Q: The target is a MarR family transcriptional regulator from Comamonadaceae: MSTTAARMSKTEFVARARFRHQLRLFEQFTEKACAAAGVTMPQYMLVLQVRGRPERDWALVGELADCLALKHHTTVELVSRCEAAGLVRRERDPDDQRKVRVLPTAKGARVADRVARAHEKELERLLGHLEEALERERVALVRPAARRRTRQEK

The starting design is an 87-residue minibinder: SEERERELLERAAADVLEQVARGEPPIRLSDPEVVRRVGELARRYGPEDVTIELNFAALEQAPDLTASENAYLNGVFAEVVEQALAA

Folding the sequences together gives this model.
């Protein structure tokens, strides 16, 4: 029975537990920052995805659904709530009148910036833990890959 | 100046945090000069924006509060700003 080869090590469980803990803390702090700015976490995330579009400052509803991992109708409802909160506005896509562009308002842009800046240190801490975990995995992968590559060359 | 405004908001947030820690409702800004100056900021920038900055000042000073405690505090700052605006 090859249970050792299939089993996760204690060290790997410790690393996974630590990363999951740090991710929880980051999400909790982000939620508190959203509350401080008078918005919900989903509202902030939607505005973030609009603001984070490469090379433009608007997103199609379908693009937001993909980025947020939401169904289309759920995304439409969220856009409506963000619009009612004054965070975004809608306009028809000039290239396809069936599509709707979502744009940040001045308020939405300010709120998203304020929330993002408020938890910048927490993001850096989370990324530091992720980098530590990836470095450990990279070392493990290099050793097996280097062994396979040497065998193939012979 | 923006620096003096930030320092004012930090002082107001600290005052409220101390009162909350002591369990002393009703929560009110303790210094009449701070009340007056917060009211001036609320008239200039709007009460919602001042409340948001007070919420963030408090979050920076007390980042370990639970989500429930944080929500209560955010409501306290909204009330404090309304009181300052009315004064």
């Amino acid at each position: 029975m090859s249970t050792t080869a299939a089993r996760m090590s204690k060290t790997e469980f410790v690393a996974r537990a630590r990363f999951r803990h740090q991710l929880r803390l980051f999400e909790q702090f982000t939620e508190k920052a959203c509350a401080a700015a008078g918005v919900t976490m989903p509202q902030y995330m939607l505005v973030l995805q609009v603001r984070g579009r490469p090379e433009r400052d608007w997103a199609l509803v379908g693009e937001l659904a993909d980025c947020l991992a939401l169904k289309h109708h759920t995304t439409v409802e969220l856009v409506s709530r963000c619009e009612a909160a004054g965070l975004v506005r809608r306009e028809r896509d000039p290239d396809d009148q069936r599509k709707v562009r979502v744009l940040p308002t001045a308020k939405g842009a300010r709120v998203a910036d304020r929330v993002a800046r408020a938890h910048e240190k927490e993001l850096e801490r989370l990324l530091g833990h992720l980098e530590e975990a990836l470095e450990r995995e990279r070392v493990a992968l290099v050793r097996p890959a280097a062994r396979r590559r040497t065998r193939q060359e012979k | 100046s923006e620096e003096r405004e930030r320092e004012l908001l930090e002082r107001a947030a600290a005052d409220v945090l101390e009162q909350v820690a002591r369990g002393e409702p009703p929560i009110r800004l303790s210094d009449p000069e701070v009340v007056r100056r917060v009211g001036e900021l609320a008239r200039r920038y709007g009460p919602e924006d001042v409340t948001i900055e007070l919420n963030f000042a408090a979050l920076e000073q007390a980042p370990d509060l639970t989500a429930s405690e944080n929500a209560y505090l955010n409501g306290v700052f909204a009330e404090v700003v309304e009181q300052a605006l009315a004064a």

Where do they meet?

A: Binder helices 3 and 4 and the loop between them face a mostly helical site. The target offers a patch of alanines, including Ala33, Ala36 and Ala37, bordered by the positively charged Lys32, Lys107 and Arg114. All structures and binding effects here are computed, not measured.

Q: Binder Asn70, in helix 4, rests against target Lys32. Is the N70D candidate worth pursuing for binding?

A: Not for predicted binding, which is about the same, so the starting design remains the baseline. Asp70 forms a salt bridge with Lys32, but binder Pro63 loses its backbone hydrogen bond to that lysine, and binder Leu59 leaves target Ala33. These changes may cancel out.

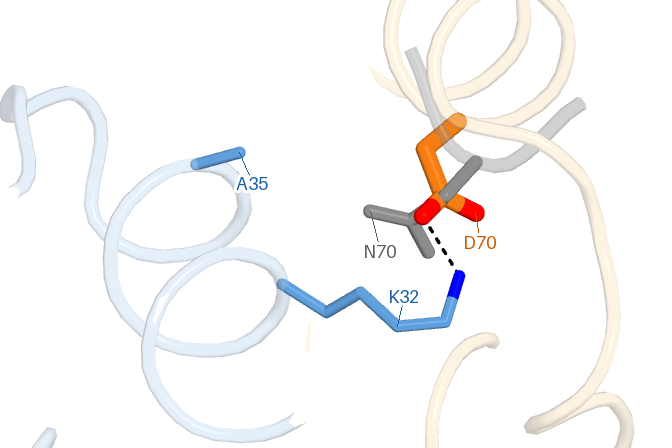
N70D beside target Lys32 and Ala35, with the old side chain gray, the new one orange and target residues blue. Here and below, any dashes link polar atoms that lie close in one sampled model; the text follows the consensus of the predictions, so the two can differ.

Q: Binder Glu48, in helix 3, makes a salt bridge with target Lys107. Is E48Y a gain, a loss or neutral?

A: A predicted loss, so the baseline stands. Tyr48 hydrogen-bonds to the backbone of target Ala37 and lies against Lys107 and Val111, while contacts shift elsewhere. Apparently this does not repay the missing charge pair.

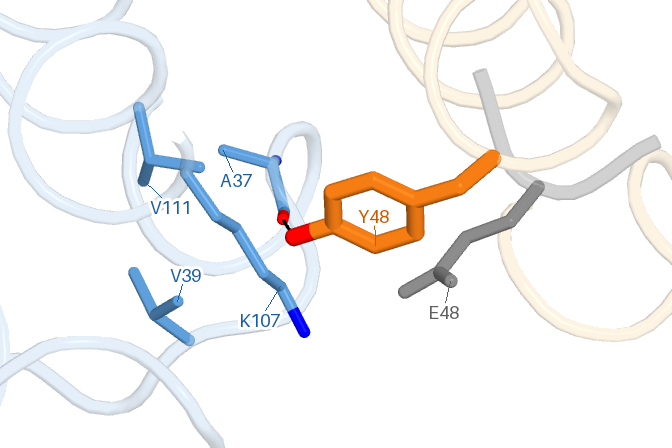
E48Y with target Ala37, Val39, Lys107 and Val111.

Q: Binder Leu59, in helix 3, touches target Phe29, Lys32 and Ala33. Does L59F reduce the binder's hold?

A: No, the modelled hold is essentially unaffected, and leucine stays. Phe59 touches the same residues. Some packing appears elsewhere, while binder Asn55 loses its hydrogen bond, so the larger ring seems only to trade contacts.

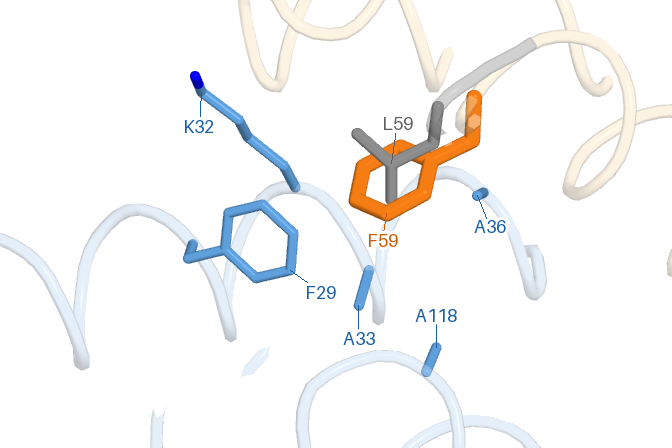
L59F with target Phe29, Lys32 and Ala33.

Q: Binder Asn74, in helix 4, only grazes target Ala35 and Ala36. Is N74Y a gain-of-affinity mutation?

A: Yes, predicted affinity improves, and this becomes the baseline. Tyr74 reaches target Ala37 and the loop residue Gly38, whose lack of a side chain probably lets a broad ring settle close. Binder Ala67 and Glu53 also gain packing, though Leu59 and Asn70 lose some.

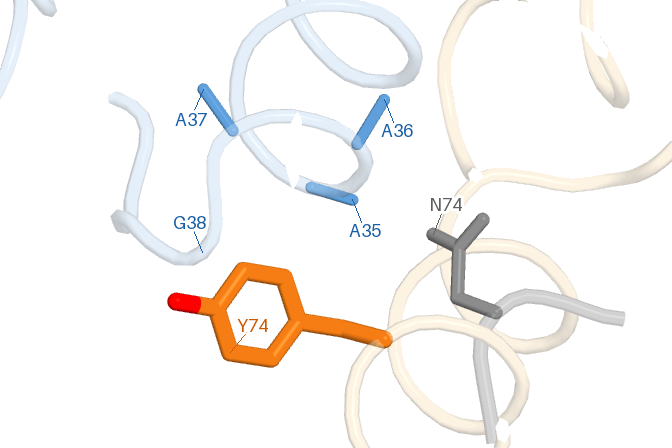
N74Y with target Ala35 through Gly38.

Q: With that tyrosine covering target Ala37 and Gly38, is Y74M worth pursuing?

A: No, it is predicted to bind far worse, so tyrosine stays. Met74 keeps only the Ala37 contact, and binder Ala67 parts from target Lys32. A flexible chain may cover this shallow surface less well.

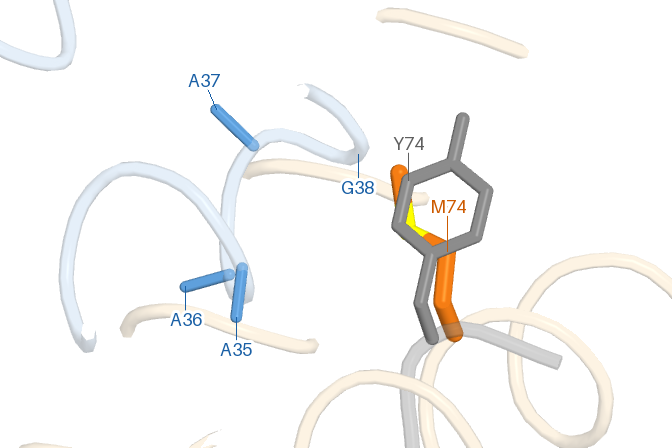
Y74M with target Ala35 through Gly38.

Q: Binder Phe56, in helix 3, sits among target Ala33, Ala36, Ala37, Arg114 and Ala118. How would you label F56D: gain, loss or neutral?

A: A large computed loss, and it is dropped. The candidate cannot be placed reliably on the target, so its contacts are unknown. Aspartate would probably leave a gap and bury a charge among methyl groups.

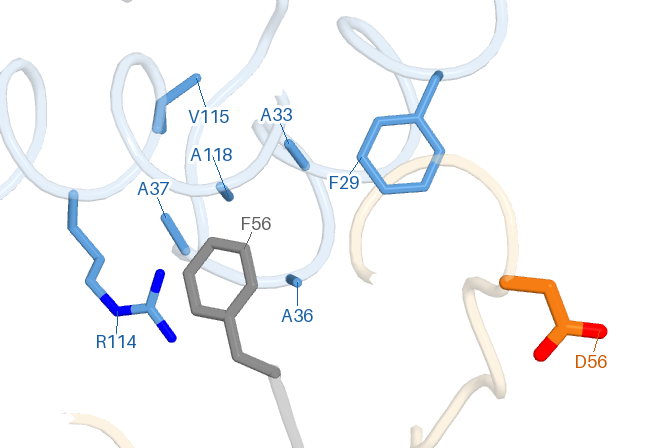
F56D laid onto the earlier design's pose, with target Ala33, Ala36, Ala37, Arg114 and Ala118.

Q: Binder Asn55, in helix 3, touches target Ala36 and hydrogen-bonds to its backbone. Does N55S loosen the hold?

A: No, the predicted hold becomes firmer, and N55S joins N74Y in the baseline. Ser55 still touches Ala36 but lacks the hydrogen bond. The contacts alone do not explain the gain, though a smaller residue may fit more easily here.

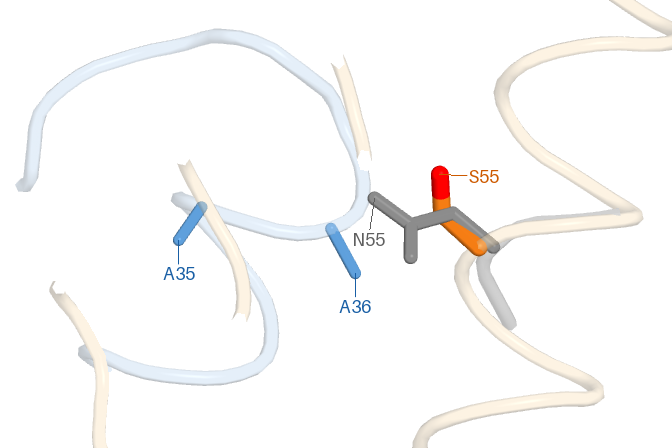
N55S with target Ala35 and Ala36.

Q: Binder Asn70 now just brushes target Lys32, Ala35 and Ala36. Does N70V raise affinity?

A: Yes, modelled affinity improves, and the baseline takes on N70V too. Val70 nestles against Ala35 and Ala36. Their methyl groups plausibly suit a compact nonpolar partner better than asparagine or aspartate.

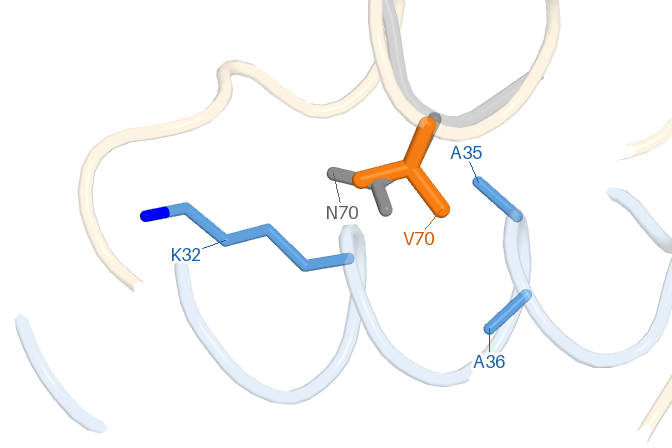
N70V with target Lys32, Ala35 and Ala36.

Q: Back at binder Phe56, which spans the target's alanine patch and Arg114, is F56N worth pursuing?

A: No, expected binding is far worse, and the baseline is unchanged. No dependable bound arrangement emerges. Since asparagine is neutral, aspartate's charge is unlikely to be the whole problem; losing the large nonpolar ring fits both results.

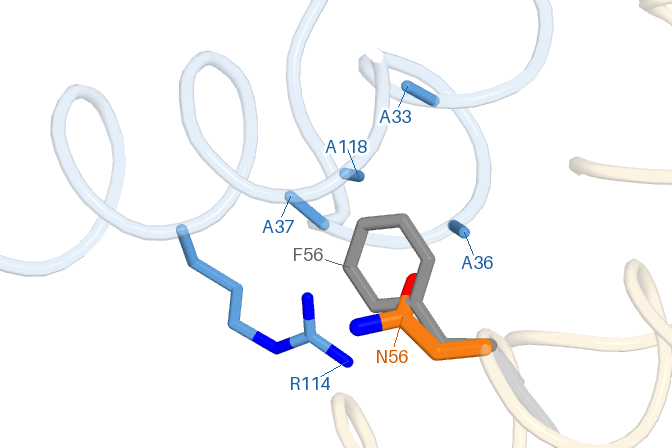
F56N laid onto the earlier design's pose, with target Ala33, Ala36, Ala37, Arg114 and Ala118.

Q: Binder Ser55 lies against target Ala36. Gain, loss or neutral for S55L?

A: A large predicted loss, so serine stays. Leu55 still meets Ala36, but binder Tyr74 loses contact with target Ala37. Extra bulk may prop the surfaces apart, which would also fit serine's advantage over asparagine.

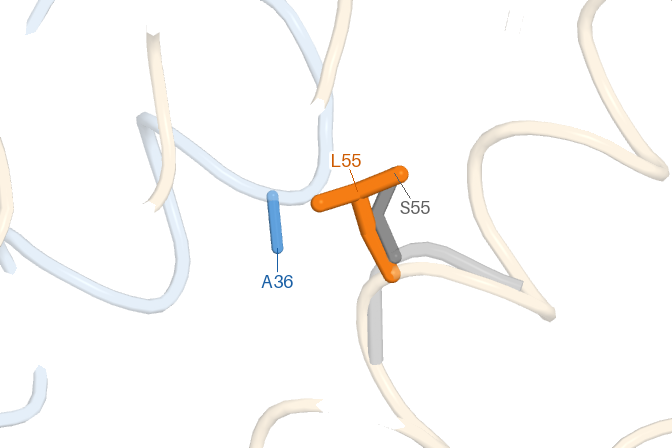
S55L with target Ala36.

Q: F56R replaces the binder ring that contacts the target's alanines and Arg114. Does it reduce the hold?

A: Yes, the computed hold is greatly reduced, and Phe56 is retained. This candidate has no trustworthy placement either. Arginine is large, but would presumably bring positive charge into a nonpolar patch beside target Arg114.

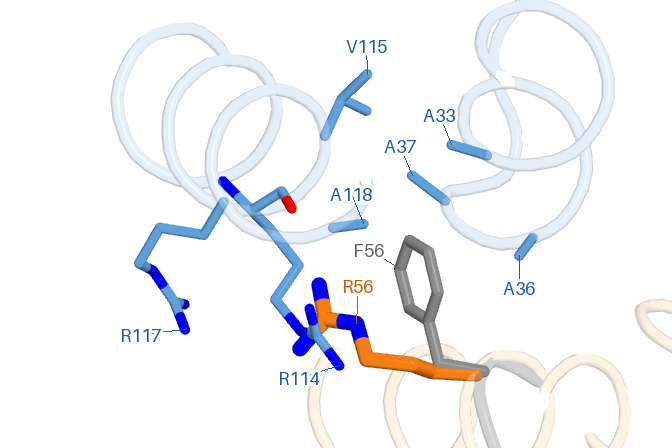
F56R laid onto the earlier design's pose, with target Ala33, Ala37, Arg114 and Arg117.

Q: Binder Ile52, in helix 3, touches target Ala37. Is I52L a gain-of-affinity mutation?

A: No, it reduces predicted affinity, so isoleucine stays. Leu52 keeps Ala37 and adds target Arg114, so the contacts do not account for the loss. Isoleucine's branching may simply fit better.

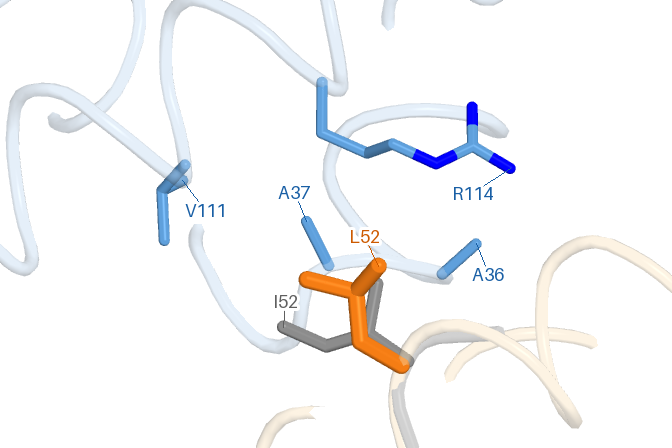
I52L with target Ala36, Ala37, Val111 and Arg114.

Q: Binder Glu53, in helix 3, lies along target Arg114 and forms a salt bridge with it. Is E53Q worth pursuing?

A: No, it is expected to bind worse and is set aside. Gln53 makes no lasting contact with the target. The two side chains are similar in size, which suggests that the charge is what matters.

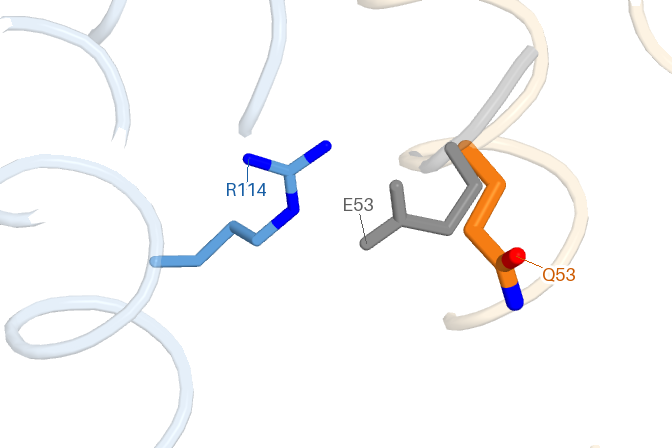
E53Q with target Arg114.

Q: Binder Glu48 still pairs with target Lys107. On the current baseline, is E48Y a gain, a loss or neutral?

A: Again a modelled loss, and glutamate stays. Tyr48 hydrogen-bonds to the target's Ala37 backbone and touches Lys107 and Val111 as before, while binder Tyr74 loses target Ala36. The salt bridge appears more valuable in both backgrounds.

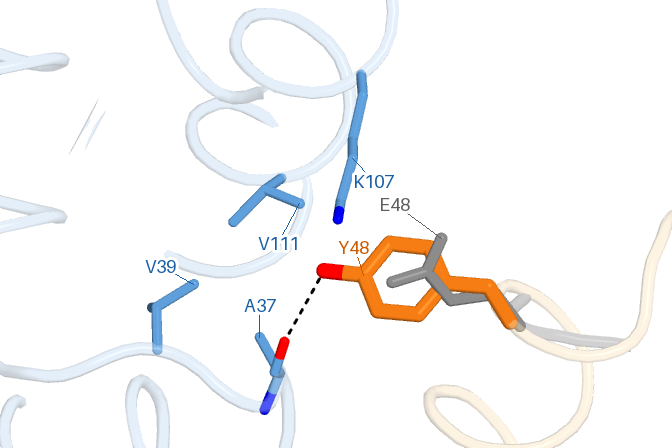
E48Y with target Ala37, Val39, Lys107 and Val111.

Q: Binder Tyr74 now covers target Ala36, Ala37 and Gly38. Does Y74F weaken the hold?

A: Yes, the predicted hold is much weaker, so tyrosine is kept. The binder adopts a different pose, in which Phe74 has no consistent target contact. The hydroxyl seems important, although tyrosine's packing contacts do not reveal why.

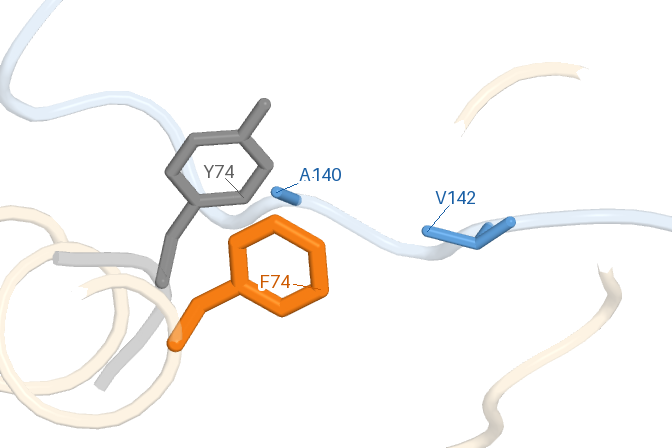
Y74F with the old binder laid onto the new pose, showing target Ala140 and Val142.

Q: Which design comes out best overall?

A: N55S+N70V+N74Y, which has a confidently modelled interface and is predicted to bind far better than the start: SEERERELLERAAADVLEQVARGEPPIRLSDPEVVRRVGELARRYGPEDVTIELSFAALEQAPDLTASEVAYLYGVFAEVVEQALAA

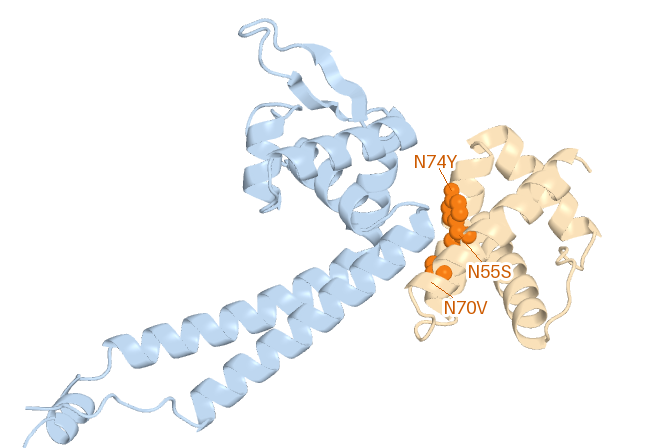
The final complex, with the target pale blue, the binder pale orange and the side chains from N55S+N70V+N74Y as orange spheres.

Q: What does this target want from a binder?

A: The predictions favor close packing over its alanine patch. On the binder, that means the Phe56 ring at the center, isoleucine at 52, a small serine at 55, a compact nonpolar valine at 70 and specifically tyrosine at 74. Position 59 accepts leucine or phenylalanine.

Around that core, they favor acidic partners for the target's positive charges: binder Glu48, Asp49 and Glu53 pair with target Lys107, Arg110 and Arg114 respectively, though no candidate tests Asp49. Target Lys32 is met by the backbone of binder Pro63 and Leu65.

They disfavor polar or charged residues at binder position 56, bulk at 55, and giving up the salt bridges at 48 or 53. Even swaps as conservative as I52L and Y74F cost predicted affinity.